Interviewer: A phenylalanine sits on one of the target's strands, the only one in a site that also takes in a helix and loops. The target is the UPF0102 protein DFP95_101502, or possibly one domain of it, and the binder is a nanobody, numbered sequentially along its chain.

The target sequence: MGEDSSYRLSPSPASAKNSRAAVGKAGEEVAAAHLLQSGYSVEARNWRCRSGEIDLIALDGTTLVVVEVRSRTNPTRFGTAVEAVTPRKCRQVRELATIYLKQRGNAPRSIRFDVVAVTFRDDGSVMEIKHIEGAF

The starting nanobody: QVQLVESGGGLVRTGGSLRLSCAASGSISGYNIWKWYRQAPGLQREWIATIFRSGFIMYASSVEGRFTGSRENEETVYLYLNNLEPEDTAVYYCEVLDLVNLPSYWGQGTQVTVSS

Folding the sequences together gives this model.
């Protein structure tokens, strides 16, 4: 006879307690890998200051790329557009980038703001990665 | 080269529990996703769970609440199988997908047999 499993099985799987935040972090992992596979380098992840957080900061050659990651699980095979970022979020991210650049010390030749949108299937596989350069 | 080895399978009575493990030899990037599958004779391989490095875990509805995945470290994951029923009898496989280097790696499987 195995152990009485009711308590050990049910409580607190990571997906049950933190599912939105955990999906977001999984999407950031996928986005970082996507950037590396595409020839970028990743300079920072989850960079924080008192004003907020930038998901990813990468280099595409000499261009500094500030990346906002959008993630979801798709309850159907095809979802709606997930890459949209509100005007308020766009302004916030641009402000954070200014703070980051001041702390960085070395000015990049240019800066670009991208969105990487990751959609997961119900089995956790990646259904789609949409990388929108210059999204905002 | 990465090799995966599943272990922990065996014979157990209905209602019993097992812990499966999957261990990798060799280096995988820190950008990886681990998945558990099972395959009963004559059936298609069925996805069970996906374990992300972040600690996020997705489960198939058929096992949610009964099975629990976990990550021990960068090279080892577990699957806790509880309240087992005869229909859970299958060979259980793990897969790791290295998101940077692409390809995935698979193990040889571990047999789970649930008797009534």
């Amino acid at each position: 006879m195995g152990e009485d499993s009711s308590y050990r099985l049910s409580p607190s799987p990571a997906s049950a307690k933190n599912s939105r935040a955990a999906v977001g972090k999984a999407g950031e992992e996928v986005a970082a890998a996507h950037l590396l596979q595409s020839g970028y380098s990743v300079e920072a992840r989850n960079w924080r200051c008192r004003s907020g957080e930038i998901d990813l900061i990468a280099l595409d050659g000499t261009t500094l790329v500030v990346v906002e990651v959008r993630s979801r699980t798709n309850p159907t095979r095809f979802g709606t557009a997930v890459e949209a970022v509100t005007p308020r979020k766009c302004r916030q991210v641009r402000e954070l980038a200014t703070i980051y650049l001041k702390q960085r010390g070395n000015a990049p030749r240019s800066i670009r703001f991208d969105v990487v949108a990751v959609t997961f299937r119900d089995d956790g596989s990646v259904m789609e990665i949409k990388h929108i350069e210059g999204a905002f | 080269q990465v090799q995966l080895v599943e272990s922990g399978g065996g014979l157990v009575r209905t209602g019993g529990s097992l812990r499966l493990s999957c261990a990798a030899s060799g280096s995988i990037s820190g950008y990886n996703i681990w998945k558990w599958y099972r395959q009963a004779p004559g059936l298609q391989r069925e996805w069970i769970a996906t374990i992300f490095r972040s600690g996020f875990i997705m489960y198939a509805s058929s096992v949610e609440g009964r099975f629990t995945g976990s990550r021990e470290n960068e090279e080892t994951v577990y699957l806790y199988l509880n309240n087992l029923e005869p229909e859970d009898t299958a060979v259980y496989y793990c897969e790791v997908l290295d998101l940077v280097n692409l390809p995935s790696y698979w193990g040889q499987g571990t047999q789970v047999t649930v008797s009534s």

How does the nanobody meet that residue, Phe120?

Designer: Through Phe52 in CDR2, while CDR1 and CDR3 lie against the target's helix. Every structure and outcome here is a computed prediction, untested by experiment.

Interviewer: What does Arg53Phe do in CDR2?

Designer: Arg53 hydrogen bonds through its backbone to the target's Glu29. The predicted effect is negative. The variant has no reliable placement on the target. Perhaps a rigid ring fits poorly here, though the contacts leave the cause open.

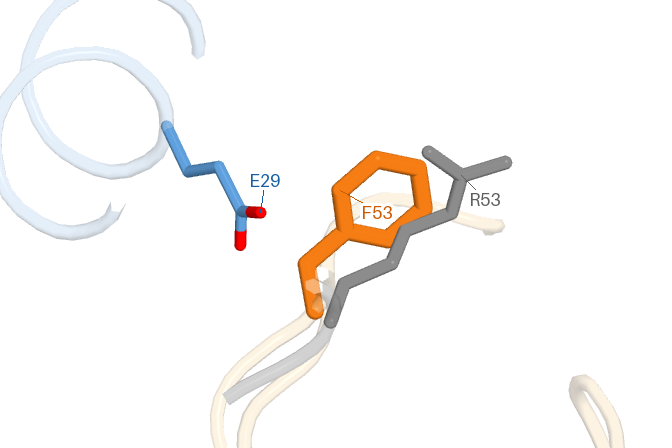
Arg53Phe overlaid on the earlier pose near Glu29, with the old side chain gray, the new one orange and target residues blue. Only one of the repeated predictions is pictured each time, with dashes for its possible hydrogen bonds; a bond that most other predictions lack is treated as absent in the text.

Interviewer: And Leu99Gly in CDR3?

Designer: Leu99 rests against Val30 and Ala33 on the target's helix. The substitution is expected to enhance affinity and becomes the baseline. Gly99 only grazes the target's Gln37, but the pose shifts and the binder's Val100 gains a backbone hydrogen bond to that residue. The benefit may come from this repositioning.

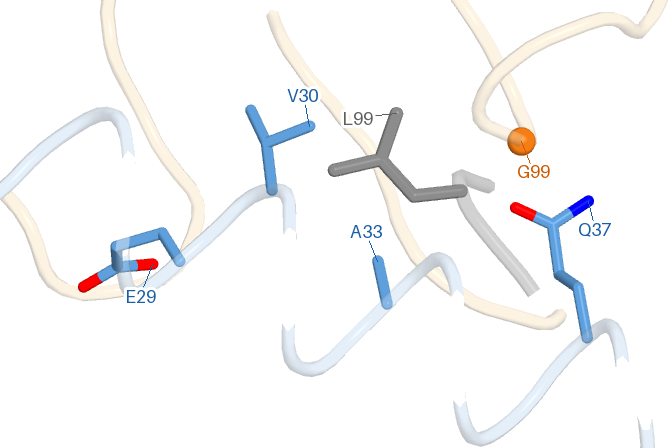
Leu99Gly with the target's Glu29, Val30, Ala33 and Gln37.

Interviewer: What about Phe56Val with Ile57Thr?

Designer: In CDR2, Phe56 touches the target's Ala22 and Ala26, while Ile57 has no lasting contact. The calculation favors the pair, so both carry forward. Val56 meets Ala22 and Lys25, and Thr57 brushes Asn18. As the nanobody shifts, its Thr50 gains contact with Gly124, and its Val100 loses Ala33 and the Gln37 bond. CDR2 may sit better, but neither substitution can take the credit alone.

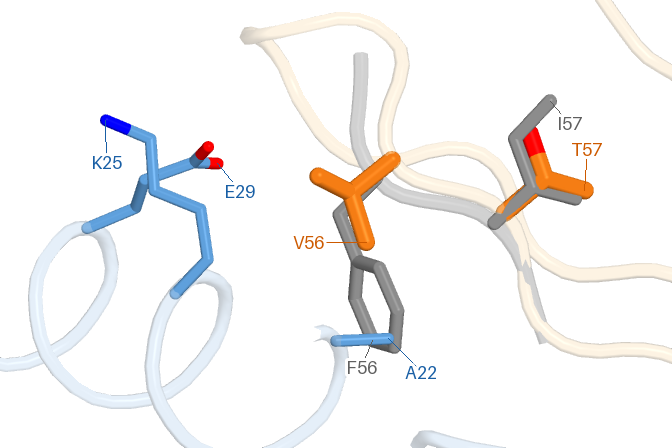
Phe56Val and Ile57Thr, with the old binder overlaid on the new pose, near the target's Ala22, Lys25 and Glu29.

Interviewer: How does Val56Asn fare alongside Tyr59Phe?

Designer: Val56 lies against the target's Ala22 and Lys25, and Tyr59, also in CDR2, skims Ala16 and Asn18. This variant is predicted to weaken binding. Asn56 keeps only Ala22, Phe59 has no stable contact, and the shifted binder's Val100 leaves Val30. A polar amide may suit the alanine and the lysine's carbon stem less well, although the missing tyrosine hydroxyl could also matter.

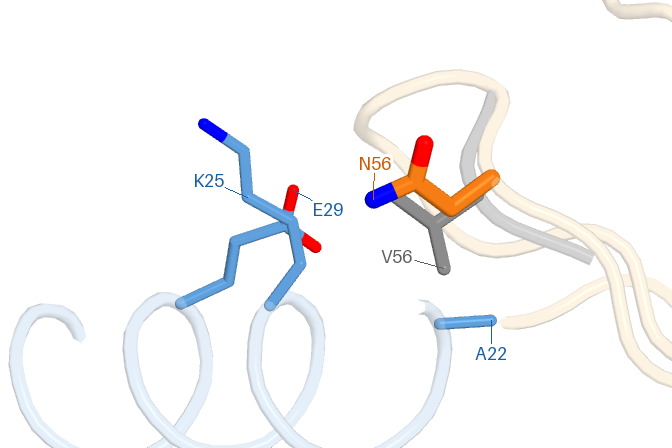
Val56Asn, with the old binder overlaid on the new pose, near the target's Ala22, Lys25 and Glu29.

Interviewer: In CDR1, what happens with Tyr31Gly?

Designer: Tyr31 hydrogen bonds to the target's Glu29 and leans on both Glu29 and Ala33. The change is computed to be strongly unfavorable. No dependable pose emerges, probably because glycine removes both a ring that covers the helix and a hydroxyl that can pair with the carboxylate.

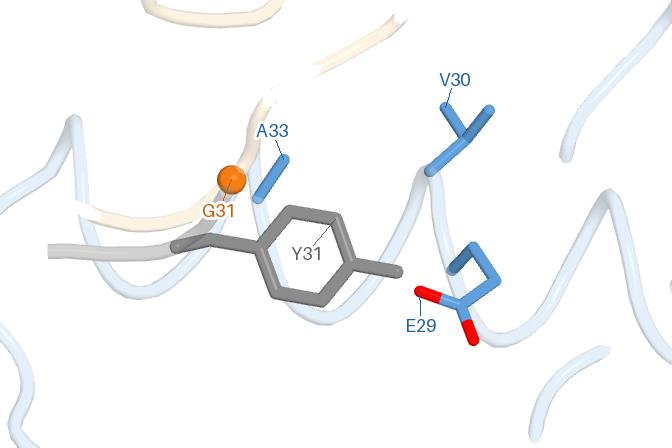
Tyr31Gly with the target's Glu29, Val30 and Ala33.

Interviewer: And Phe52His?

Designer: Phe52 contacts the target's Ala26, Phe120 and Gly124, bridging helix, strand and loop. Histidine is expected to reduce affinity sharply. The nanobody's placement becomes uncertain, which suggests that a smaller, polar ring is a poor match for this nonpolar patch.

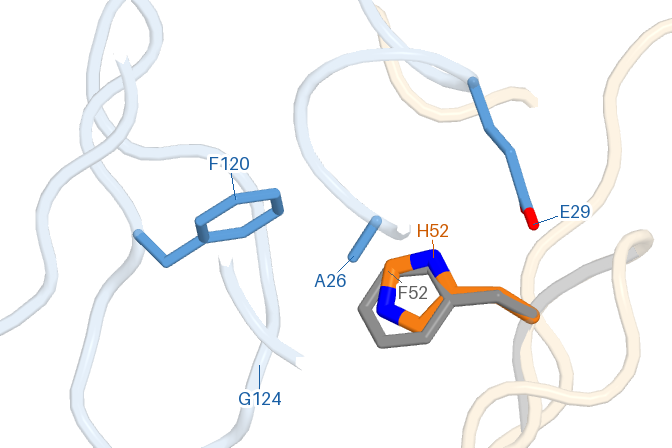
Phe52His overlaid on the earlier pose, with the target's Ala26, Glu29, Phe120 and Gly124.

Interviewer: What does Met58Phe do, further along CDR2?

Designer: Met58 touches the target's Asn18 and Gly124. The predicted effect is positive, making this the baseline. Phe58 keeps both contacts and adds Ala22, Val23, Ala26 and Phe120, while the binder's Asn101 gains a hydrogen bond to the backbone of Val126. The broad ring likely fills nonpolar space beside Phe52 that methionine leaves open.

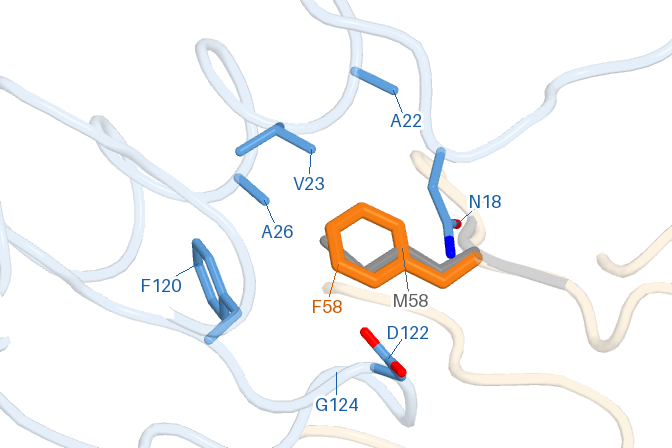
Met58Phe, with the old binder overlaid on the new pose, among the target's Asn18, Ala22, Val23, Ala26, Phe120 and Gly124.

Interviewer: Suppose Phe52Ile comes with Phe58Val.

Designer: Both rings touch the target's Ala26, Phe120 and Gly124, and Phe58 also reaches Asn18, Ala22 and Val23. The calculation heavily disfavors this variant. It yields no trustworthy pose. Both replacements are hydrophobic, so size and shape probably matter too, though their separate costs are unknown.

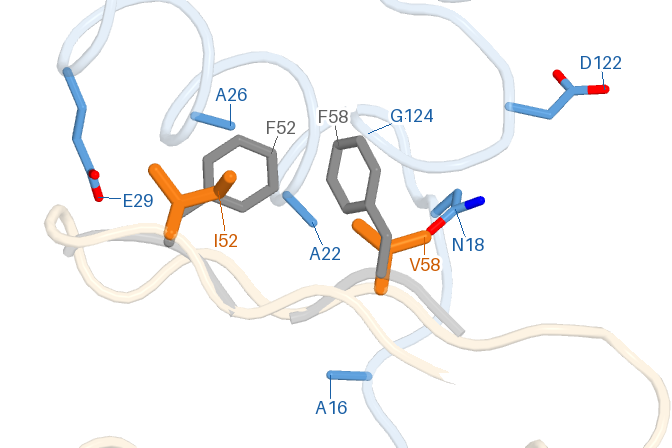
Phe52Ile and Phe58Val overlaid on the earlier pose, near the target's Asn18, Ala22, Ala26 and Gly124.

Interviewer: What about Phe52Val with Tyr59Thr?

Designer: Phe52 sits against the target's Ala26, Phe120 and Gly124, and Tyr59 now has a backbone hydrogen bond to Asn18. Together the substitutions are predicted to weaken binding greatly. The complex has no well-defined arrangement. Valine may be too short to span the patch, and Thr59 could add to the loss.

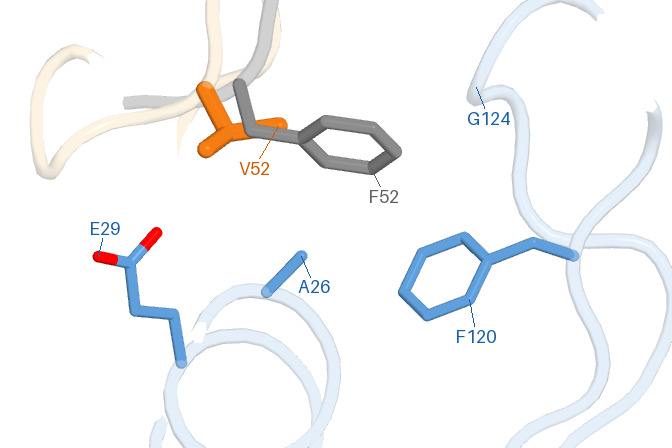
Phe52Val with the target's Ala26, Glu29, Phe120 and Gly124.

Interviewer: And Thr50Ile with Phe52Met?

Designer: Thr50, in CDR2, hydrogen bonds to the backbone of the target's Asp123 and touches Gly124, next to Phe52's patch around Phe120. Here the predicted effect is strongly negative. The pose again becomes unreliable. Isoleucine has no hydroxyl to offer the loop, and methionine lacks a flat face, so either could be responsible.

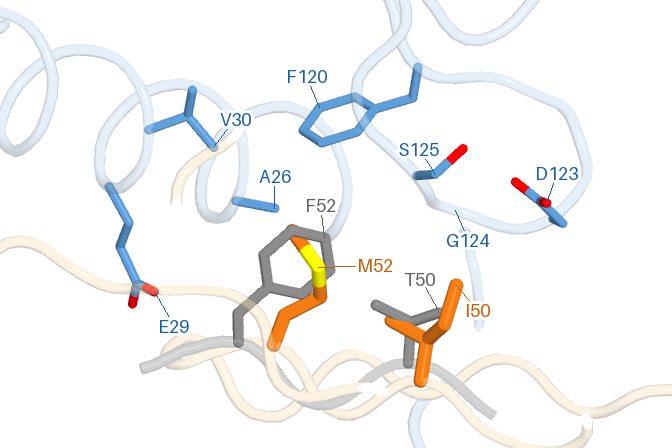
Thr50Ile and Phe52Met with the target's Ala26, Phe120, Asp123 and Gly124.

Interviewer: How about Phe52Tyr and Phe58Tyr together?

Designer: The two phenylalanines share the target's Ala26, Phe120 and Gly124. Adding hydroxyls to both is computed to be very unfavorable. Tyr52 stays on Ala26 and Phe120, adds Glu29 and Val30, and hydrogen bonds to the Gly124 backbone, but Tyr58 retains only Asn18 and Gly124. In the shifted pose the binder's Val100 gains Ile129, while its Tyr31 loses Glu29 and its framework Trp47 loses Asp122. The patch may be unable to house both hydroxyls without displacing other contacts.

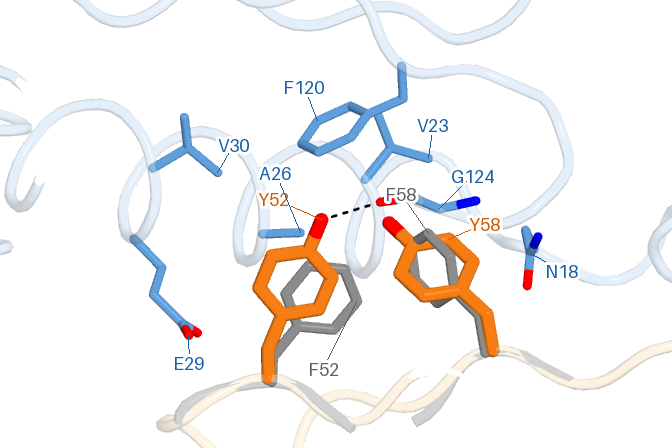
Phe52Tyr and Phe58Tyr, with the old binder overlaid on the new pose, near the target's Asn18, Ala26, Phe120 and Gly124.

Interviewer: What comes of Trp34Met with Arg53Leu?

Designer: Trp34 in CDR1 has no persistent target contact, and Arg53 makes its backbone bond to the target's Glu29. The pair is favored by the calculation and joins the baseline. Met34 also stays off the target, and Leu53 keeps the bond. The pose moves, and the binder's Val100 and Asn101 lose their contacts with Val126. The contacts do not explain the gain or show which substitution supplies it.

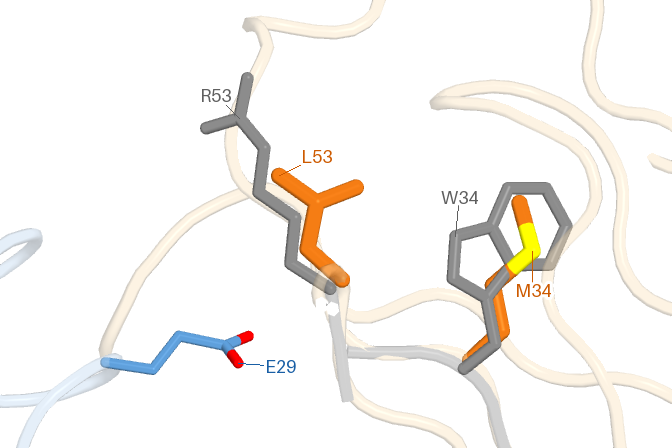
Trp34Met and Arg53Leu, with the old binder overlaid on the new pose, near the target's Glu29.

Interviewer: What if Gly99Leu puts the original residue back?

Designer: Gly99 is only lightly in touch with the target's Gln37. The predicted effect is neutral, so glycine stays. Leu99 reaches Val30, Ala33 and Gln37, but the nanobody shifts, its Tyr59 losing the Asn18 bond and its Val100 losing Val30. Gains and losses seem to cancel, so glycine's earlier advantage probably depends on the surrounding residues.

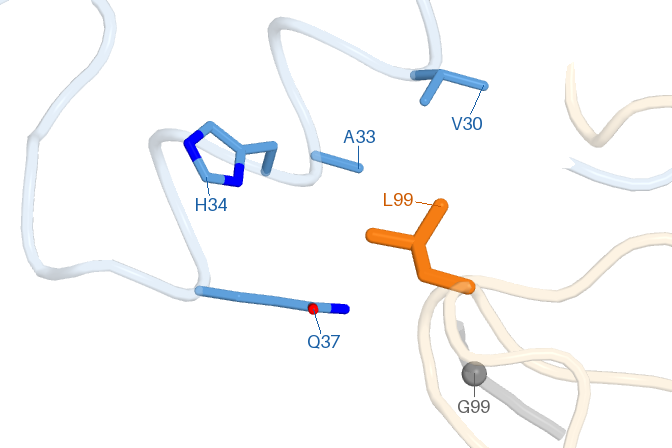
Gly99Leu, with the old binder overlaid on the new pose, near the target's Val30, Ala33, His34 and Gln37.

Interviewer: And Asn101Thr in CDR3?

Designer: Asn101 now just brushes the target's Val126 and Ile129. Affinity is expected to stay about the same, and the baseline stands. The pose shifts and Thr101 makes no regular contact, suggesting that this position contributes little.

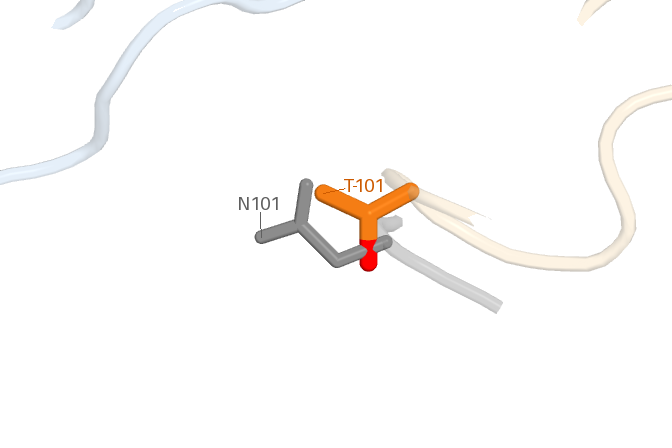
Asn101Thr, with the old binder overlaid on the new pose and no target residue close enough to draw.

Interviewer: What does Leu53Asn do?

Designer: Leu53 bonds through its backbone to the target's Glu29. The calculation shows no real preference, so leucine remains. Asn53 keeps that bond despite a shift in pose. A backbone interaction can plausibly accept polar or nonpolar side chains, though the phenylalanine variant suggests limits.

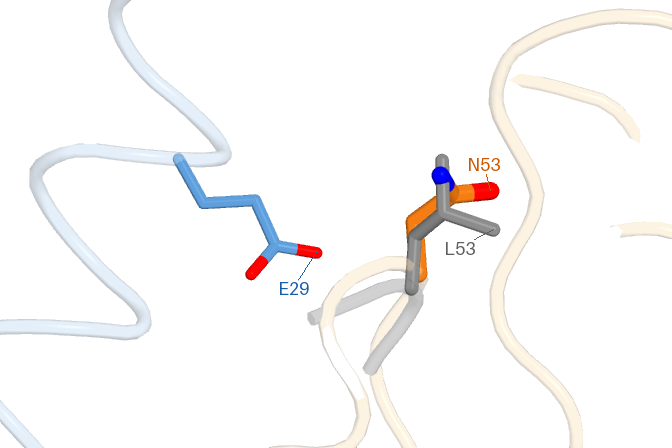
Leu53Asn with the target's Glu29.

Interviewer: How does Tyr31Asn compare?

Designer: Tyr31 has its hydrogen bond to the target's Glu29 and lies across Glu29 and Ala33. Asparagine is predicted to weaken binding. It touches only Ala33, and as the pose moves, the binder's Val100 loses Val30. Although it can donate hydrogen bonds, asparagine is probably too short to replace tyrosine at Glu29.

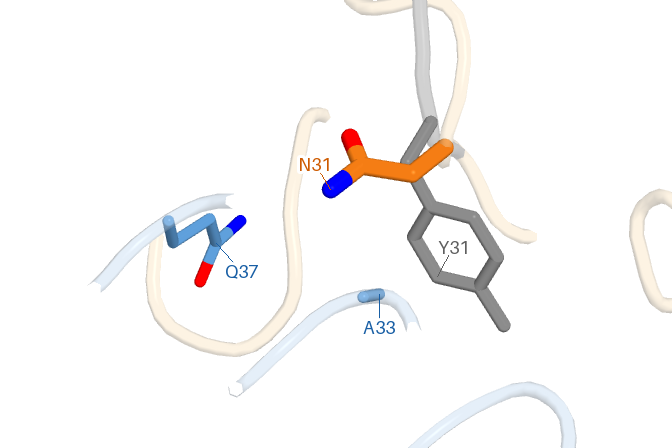
Tyr31Asn, with the old binder overlaid on the new pose, near the target's Ala33 and Gln37.

Interviewer: And Ile28Leu combined with Gly99Leu?

Designer: Ile28 in CDR1 makes no consistent target contact, and Gly99 grazes the target's Gln37. The computed effect is roughly neutral, and neither is kept. Leu28 stays off the target, while Leu99 meets Val30 and Ala33 and the shifted binder's Val100 loses Val30. This looks like one contact traded for another.

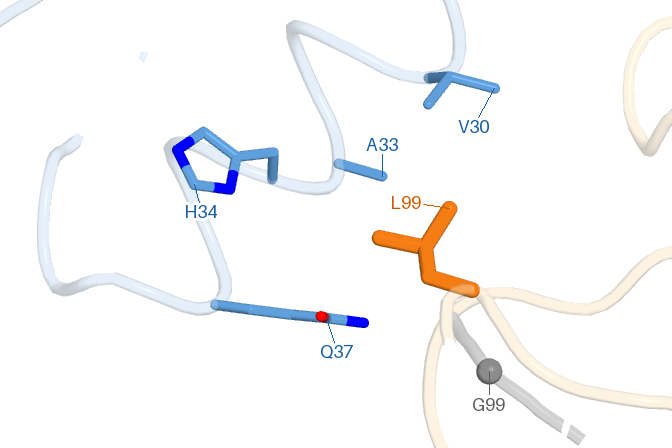
Gly99Leu, with the old binder overlaid on the new pose, beside the target's Val30, Ala33, His34 and Gln37.

Interviewer: Which design comes out best overall?

Designer: The one carrying Trp34Met, Arg53Leu, Phe56Val, Ile57Thr, Met58Phe and Leu99Gly. It is predicted to bind far more strongly than the start, with a confidently modelled interface.

Its sequence: QVQLVESGGGLVRTGGSLRLSCAASGSISGYNIMKWYRQAPGLQREWIATIFLSGVTFYASSVEGRFTGSRENEETVYLYLNNLEPEDTAVYYCEVLDGVNLPSYWGQGTQVTVSS

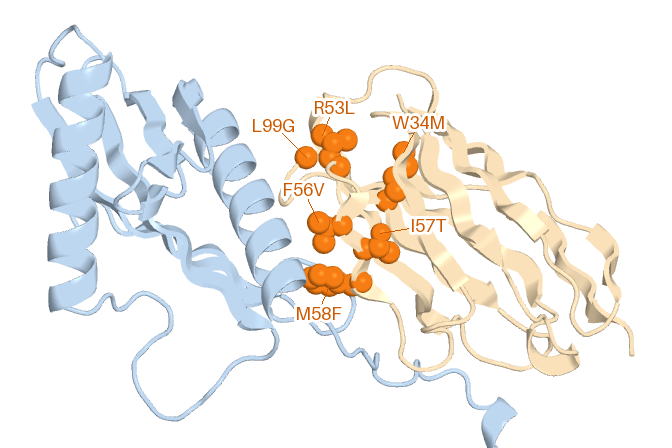
The whole final complex, with the target pale blue, the binder pale orange and side chains that differ from the start as orange spheres.

Interviewer: So what does this target want from a binder?

Designer: The predictions favor phenylalanines at binder positions 52 and 58, covering the nonpolar patch around the target's Ala26, Phe120 and Gly124. They also favor tyrosine at 31, long enough to lie on the helix and bond to Glu29.

Around that core, the modelled binder holds the target's Asp123 with a salt bridge from Lys35 and with hydrogen bonds from Trp47 and Thr50 to its backbone. Binder residues 53 and 54 bond to Glu29, and Tyr59 to Asn18. Small nonpolar side chains cover the helix, with Val56 at Ala22 and Lys25, and Val100 at Val30 and Ala33. Positions 53, 99 and 101 allow some variety.

The calculation disfavors short residues at 31, phenylalanine at 53, asparagine at 56 paired with phenylalanine at 59, and tyrosines at both 52 and 58. Above all, it favors keeping Phe52: every variant that replaces it, alone or in a pair, is predicted to bind far more weakly.